The starting design, a 115-residue nanobody, sat across strands and loops of the UL24 homolog from equine herpesvirus 2. All structures and binding effects described here were computed, not measured.

Target: MALNFKADTSALSRLPTKRKLAGQKAHLEMYRKLAKYSSVGHLLKFLAIDHPCPTRCQLKIFFEVCLGNRIADCVILLSCGETRLCYIIELKTCMSDSPSMYNETRLCQRSQGLCQLSDALRFISFNAPAGRQKWHLVPHLIFKSQRGLKTIYTETPQFPTNIIHSSPDKLASFFFSRADREVSEKVHAPDAGGQEKMAAKRRLLVPKSKALRARRQRLIERNKKACFKSQEKRARR

Starting binder: QLQLVESGGGLVQAGGSMRLSCAASRNIQFGTVGWHRQAPGKQRELVAKIFLELILYADSVKGRFTISRDNTKNTVYLQMNSLKVEDTAVYYCAAEQSKFEGPYWGQGTQVTVSS

This is the structural model for those sequences.
Amino acid sequence: MALNFKADTSALSRLPTKRKLAGQKAHLEMYRKLAKYSSVGHLLKFLAIDHPCPTRCQLKIFFEVCLGNRIADCVILLSCGETRLCYIIELKTCMSDSPSMYNETRLCQRSQGLCQLSDALRFISFNAPAGRQKWHLVPHLIFKSQRGLKTIYTETPQFPTNIIHSSPDKLASFFFSRADREVSEKVHAPDAGGQEKMAAKRRLLVPKSKALRARRQRLIERNKKACFKSQEKRARR
Amino acid sequence: QLQLVESGGGLVQAGGSMRLSCAASRNIQFGTVGWHRQAPGKQRELVAKIFLELILYADSVKGRFTISRDNTKNTVYLQMNSLKVEDTAVYYCAAEQSKFEGPYWGQGTQVTVSS
Repeated sequence: MALNFKADTSALSRLPTKRKLAGQKAHLEMYRKLAKYSSVGHLLKFLAIDHPCPTRCQLKIFFEVCLGNRIADCVILLSCGETRLCYIIELKTCMSDSPSMYNETRLCQRSQGLCQLSDALRFISFNAPAGRQKWHLVPHLIFKSQRGLKTIYTETPQFPTNIIHSSPDKLASFFFSRADREVSEKVHAPDAGGQEKMAAKRRLLVPKSKALRARRQRLIERNKKACFKSQEKRARR
Repeated sequence: QLQLVESGGGLVQAGGSMRLSCAASRNIQFGTVGWHRQAPGKQRELVAKIFLELILYADSVKGRFTISRDNTKNTVYLQMNSLKVEDTAVYYCAAEQSKFEGPYWGQGTQVTVSS
């Protein structure tokens, strides 16, 4: 039963340009927060995912991943022993932090998000590289307020096929090759926008040129960690 | 609406084994399901939780209890081995489909471990 998959998306095209630009900024802010978590548990809590979090997990994250005719906002590969989860995340942002989903824009966003997730999972199922390891594909729709990134609503839709068999390294390379490189660079660049108040509070004890070199060094280190944000440091090998 | 029905409780001798079942009225594949217990005069405590294949146990039952699920039957199980008198409690199944749907609770099933 494809509830609201055929919903009219014209309401989203009628959104003011200012609201569309604010939504794009909120997506980048969310990606930057996701990229900075050192704890898998804290990252999952930020996504309002409340399940057991084993102590030894490897996590890899990709932003704006091209999956056929769809772009997934985020893909997360989580390996915890023999359990392997591939989260496909669709992020929607809202001007208001009201908890109500009774809103034409939010209902349209939900319908569009469910279609995007369905198409993305289908694409992964047909195109992911084959391997021996079982992966659970876990679609996750999340609505966040633009201010404060407060979670408004989440949904984990159930689609017919949600298991694939793929080698971890090949699957990671598959998503890496499809992730948006410009977005990935922006995510790891210094946060200039929503951090202006924090930057003012953090009057530099370090000269500006030193700060720029430190930022570049962090970006270089992130790029060297293969195609993924490594969790080996956090998992306390 | 999600309904949960526990079964399998009863009387068992210390050292014995028992299997509890929690049947859900609809698919809970992406829900987090947990077993809790409440002994007389005590607060309800978590025993075990499962999400897909990710599992957490309370320290007091680790090594003796096993949680598992059968998605084709929408059922979660708690296998309890090496039972102790202090395991005597009403056992409740709880499910949470998301942060915004749940938690849902069953009515509970009594487990009594005699010495």

Numbering is sequential along each chain, not by an antibody scheme. CDR1 lay against target V138, P139 and the loop around Q158. CDR2 reached from the target's H51–P54 loop to strand residues T83, K134 and H136, while CDR3 met target D50 and T151–T154. Each trial was built on and compared with the best design so far, the reference.

## Trial 1: F30→L

In CDR1, F30 rested against target V138, P139, T156, Q158 and N162. For the F30→L variant, predicted binding strength grew, and it became the reference. Leucine kept all those partners except N162 and added a backbone hydrogen bond to Q158. A smaller hydrophobic side chain may have let the loop settle better.

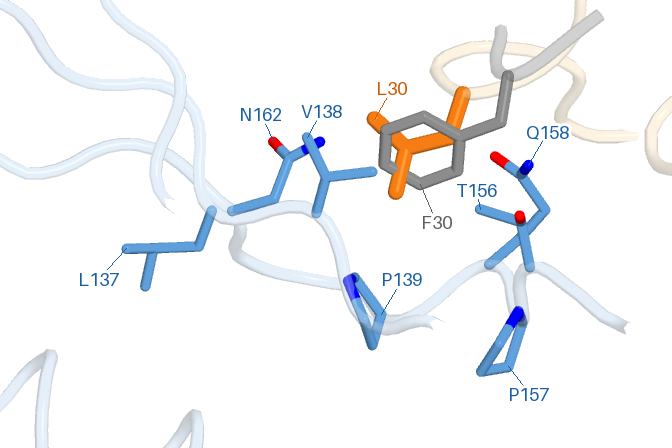
F30→L near target V138, P139 and Q158, with the old side chain gray, the new one orange and target residues blue. Only one of the repeated predictions is pictured each time, with dashes for its possible hydrogen bonds; some don't hold up in repeat predictions, and the text doesn't count them.

## Trial 2: Q29→T and L52→N

The backbone of Q29 in CDR1 hydrogen-bonded to target Q158, and L52 in CDR2 leaned on target H136. With both replacements introduced, the computed verdict was severe impairment. No reliable binding pose emerged. Putting polar asparagine at a hydrophobic contact may have hurt, but its effect was not isolated.

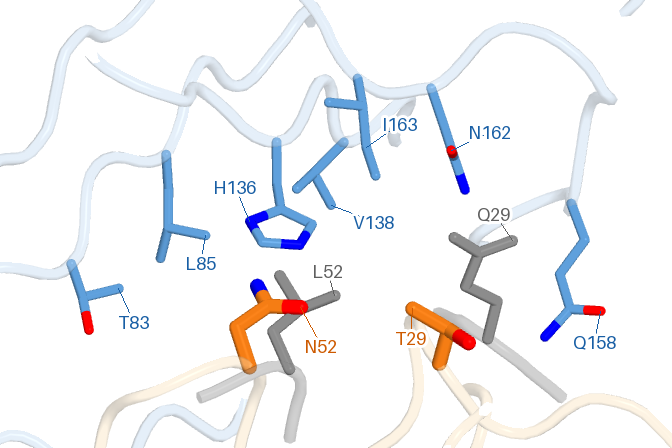
Q29→T and L52→N with target H136, V138 and Q158.

## Trial 3: E53→D and K99→L

E53 in CDR2 made a salt bridge to target K134 and a hydrogen bond to H136, while K99 in CDR3 touched target A48 and D50. Introducing the pair was predicted to weaken binding. D53 touched only target T83, and L99 shifted to target Y153 and E155. Aspartate was perhaps too short to keep glutamate's polar contacts, though either replacement could have contributed.

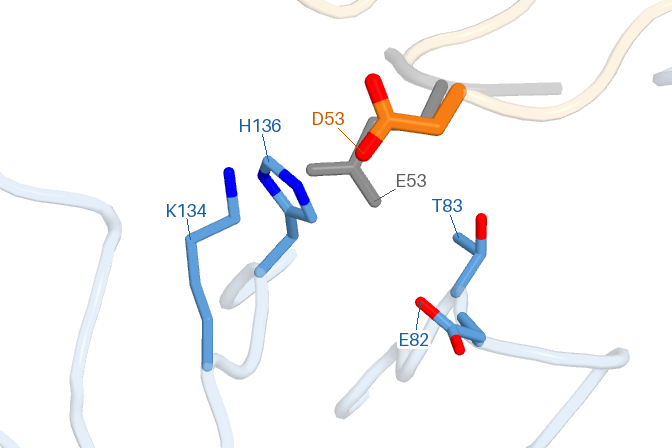
E53→D with target T83, K134 and H136.

## Trial 4: Q29→L and L54→Y

Binder Q29 had its backbone bond to target Q158, and L54 in CDR2 nestled against target P52, P54 and T83. This variant's predicted affinity sank far below the reference. It could not be placed with confidence, so crowding by the larger tyrosine remained only a possibility.

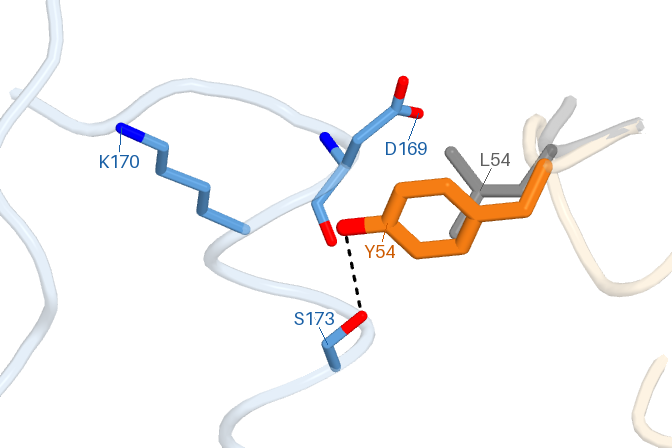
L54→Y, with the old binder overlaid on the new pose, near target D169, K170 and S173.

## Trial 5: F100→Y

F100 in CDR3 lay along target T151, I152, Y153 and T154. For the F100→Y variant, modelled binding strength held about steady, and the reference stayed. Tyrosine hydrogen-bonded to the backbone of target T151 but lost I152, plausibly an even trade.

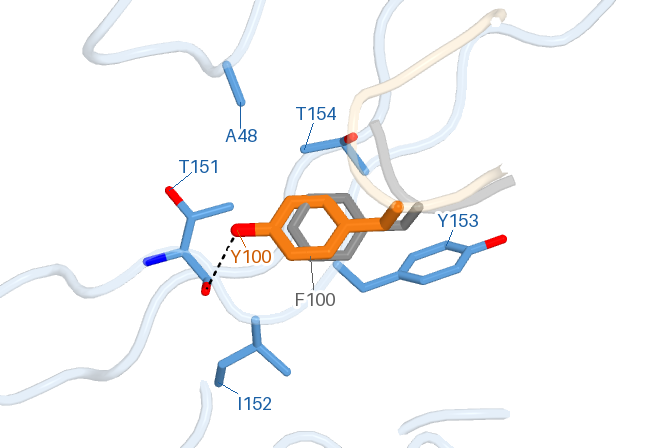
F100→Y beside target T151–T154.

## Trial 6: Q29→T and E53→L

Binder Q29 bonded through its backbone to target Q158, and binder E53 engaged target K134 and H136. With these replacements, the predicted verdict was impairment. T29 only grazed target Q158 and N162, and L53 hardly reached target E82 and T83. As in trial 3, losing the salt bridge was a likely cost, again confounded by a second replacement.

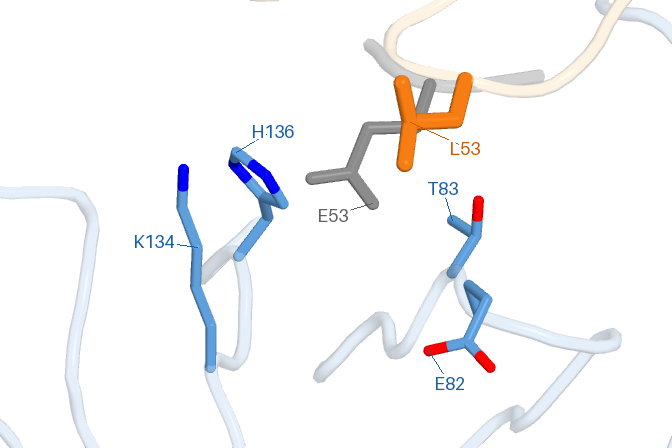
E53→L with target E82, T83, K134 and H136.

## Trial 7: I28→S and K99→Y

I28 in CDR1 just brushed target Q158, while binder K99 lay against target A48 and D50. Putting both replacements into the binder was expected to weaken binding greatly. S28 remained marginal, and Y99 contacted target A48, T151 and T154, but binder L30 lost its hold on target T156 and Q158. Either replacement might have unseated CDR1.

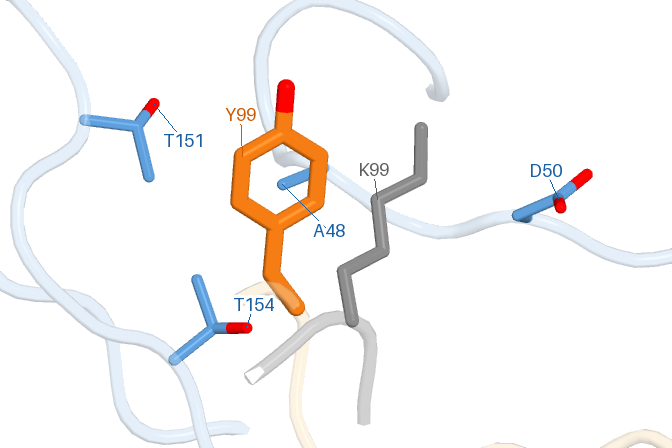
K99→Y with target A48, D50, T151 and T154.

## Trial 8: I55→D

I55 in CDR2 made only glancing contact with target P52. The I55→D variant's computed affinity rose slightly above the reference, and the replacement was carried forward. Aspartate was equally peripheral, and binder L30 lost its backbone bond to target Q158, so the contacts did not explain the gain.

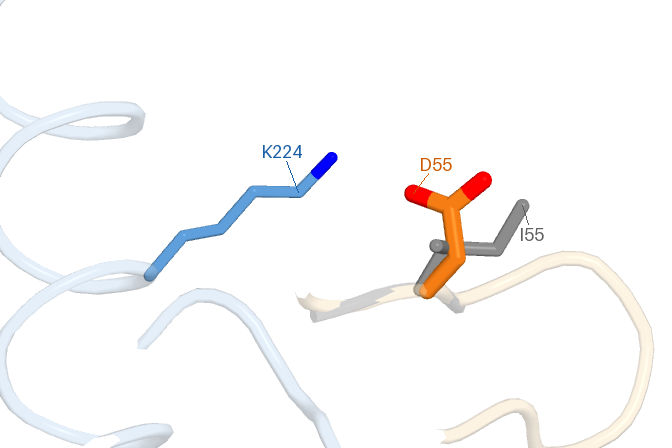
I55→D, with the old binder overlaid on the new pose, near target K224.

## Trial 9: L56→Y

L56 in CDR2 sat against target P52 and F228. For the L56→Y variant, predicted binding strength shrank. Tyrosine kept only P52, while binder L54 lost that proline and binder K99 lost target A48 and D50. The bulkier ring may have shifted the binder on this loop.

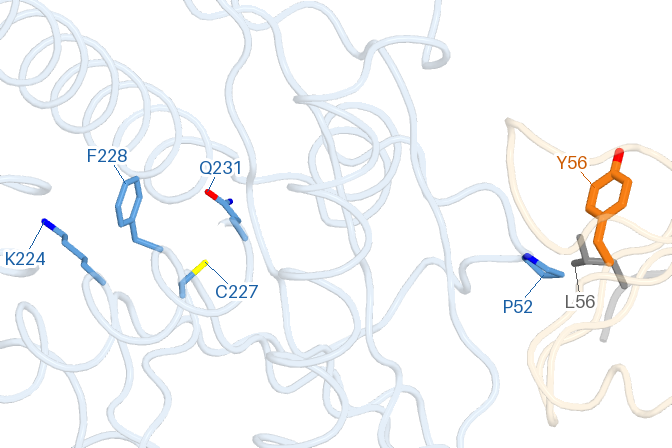
L56→Y with target P52, C227 and F228.

## Trial 10: Q29→Y and T32→V

Both CDR1 residues were now loosely engaged, Q29 near target Q158, N162 and I163, and T32 near target D50–P52. With the pair introduced, the modelled verdict was slight improvement, making this the reference. Y29 hydrogen-bonded to target H136 and pressed against it, N162 and I163, while V32 settled on target H51. Tyrosine's reach and valine's nonpolar surface could both have helped.

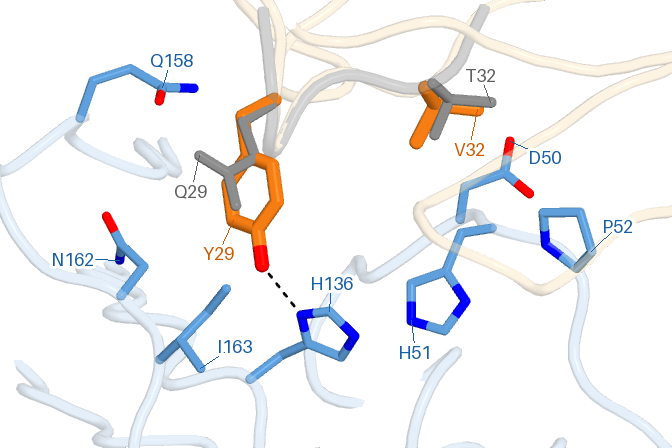
Q29→Y and T32→V with target H51, H136, N162 and I163.

## Trial 11: N27→H and L52→Q

N27 in CDR1 scarcely met target Q158, and binder L52 rested on target H136. Introducing these replacements was predicted to weaken binding sharply. There was no dependable pose to inspect. This echoed trial 2, suggesting that position 52 disfavored polar amides, although neither trial changed it alone.

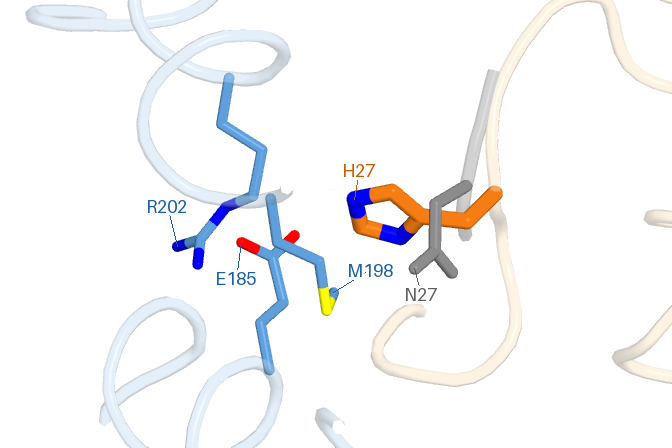
N27→H, with the old binder overlaid on the new pose, near target E185, M198 and R202.

## Trial 12: F100→K

Binder F100 still covered target T151–T154. The F100→K variant's expected affinity fell below the reference. Lysine kept target Y153 and formed a salt bridge with E155, but also approached target R110. Repulsion between the positive charges, or the cost of partly burying lysine, may have outweighed the bridge.

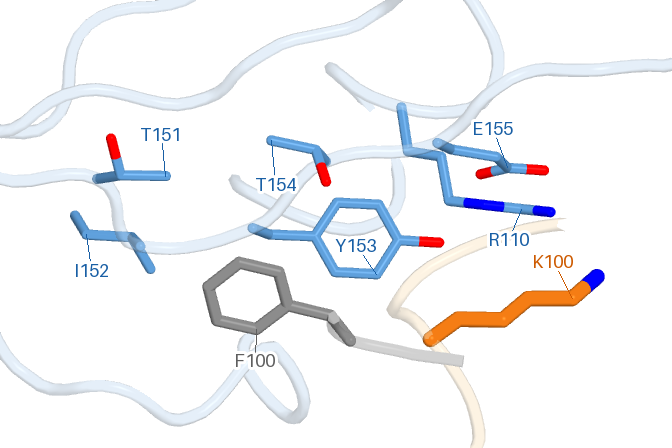
F100→K with target R110, Y153 and E155.

## Trial 13: F100→A

This replacement removed the binder ring lying along target T151–T154. For the F100→A variant, computed binding strength stayed about the same, and the reference was unchanged. Alanine touched only target Y153, while binder F51 gained target V138 and binder Q97 gained target Q158. Either these contacts compensated or the ring had contributed little.

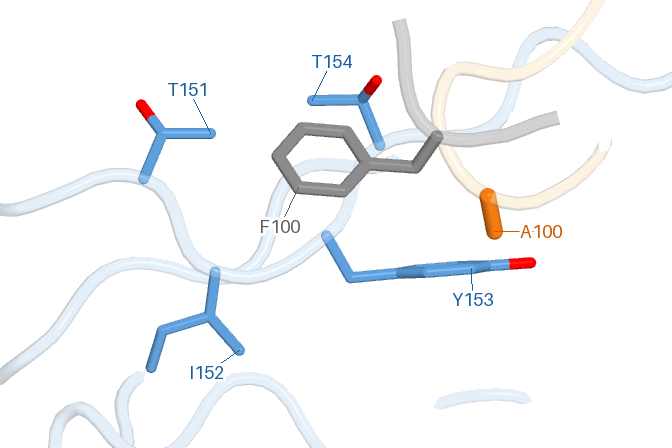
F100→A beside target T151–T154.

## Trial 14: G31→Y and L56→Y

G31 in CDR1 skimmed target Q158, and binder L56 contacted target P52. With both tyrosines introduced, the predicted verdict was slight improvement, and both were kept. Y31 found no stable target partner, and Y56 stayed on P52. Binder Y29 gained a backbone hydrogen bond to target Q158, and binder Q97 bonded to the backbone of target T156. Since L56→Y alone had hurt, Y31 may have helped indirectly by reshaping the loops, though the reference had also changed since trial 9.

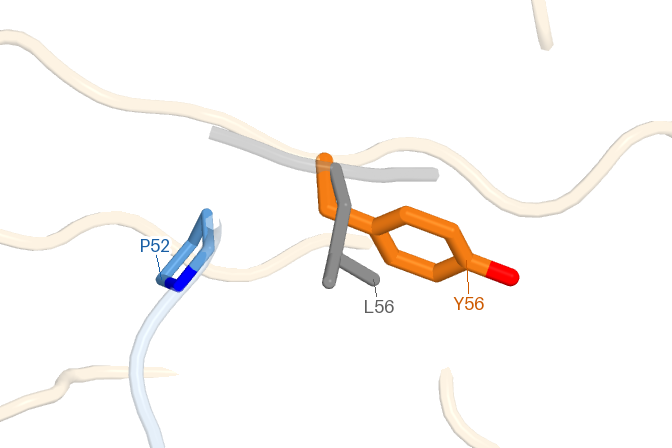
L56→Y beside target P52.

## Trial 15: F100→A

In the updated reference, binder F100 again spanned target T151–T154. Introducing alanine was predicted to leave binding about the same, and phenylalanine stayed. A100 retained only target Y153, but binder Q97 gained a backbone-to-backbone bond with target T156, and binder K99 a salt bridge with target D50, possibly offsetting the loss.

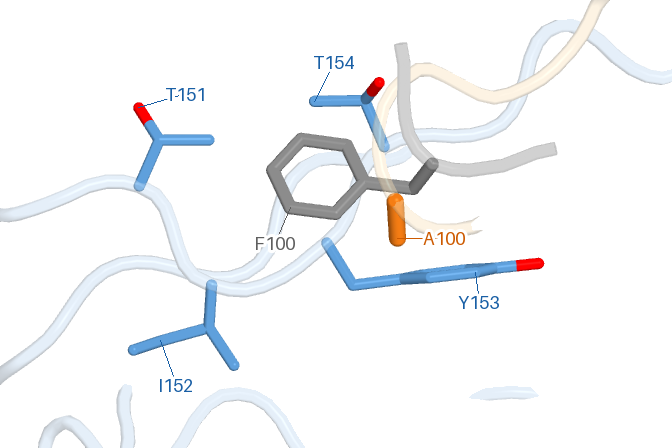
F100→A with target T151, I152, Y153 and T154.

## The best design and what the predictions favored

The trial 14 design was best overall, with far better predicted binding than the start. It carried Q29→Y, F30→L, G31→Y, T32→V, I55→D and L56→Y.

Final binder: QLQLVESGGGLVQAGGSMRLSCAASRNIYLYVVGWHRQAPGKQRELVAKIFLELDYYADSVKGRFTISRDNTKNTVYLQMNSLKVEDTAVYYCAAEQSKFEGPYWGQGTQVTVSS

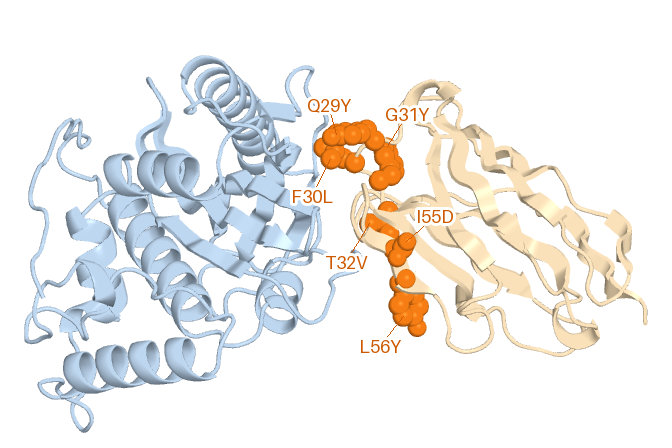
The final complex, with the target pale blue, the binder pale orange and side chains that differ from the start as orange spheres.

In CDR1, the predictions favored leucine over phenylalanine at position 30, against target V138, T156 and Q158. Around target H136 they favored a binder with tyrosine at 29, leucine at 52 and a glutamate at 53 long enough to reach target K134. The target's H51–P54 loop appeared to suit aliphatic side chains at binder positions 32 and 54. Except at position 30, these preferences rested on paired replacements. Aspartate at 55 and the tyrosine pair at 31 and 56 added small predicted gains.

Binder position 100 accepted phenylalanine, tyrosine or alanine, so its broad contact did not make it essential. The predictions argued against lysine there, tyrosine at 56 on its own, and the combinations that made 52 polar, enlarged 54, or replaced E53 or K99.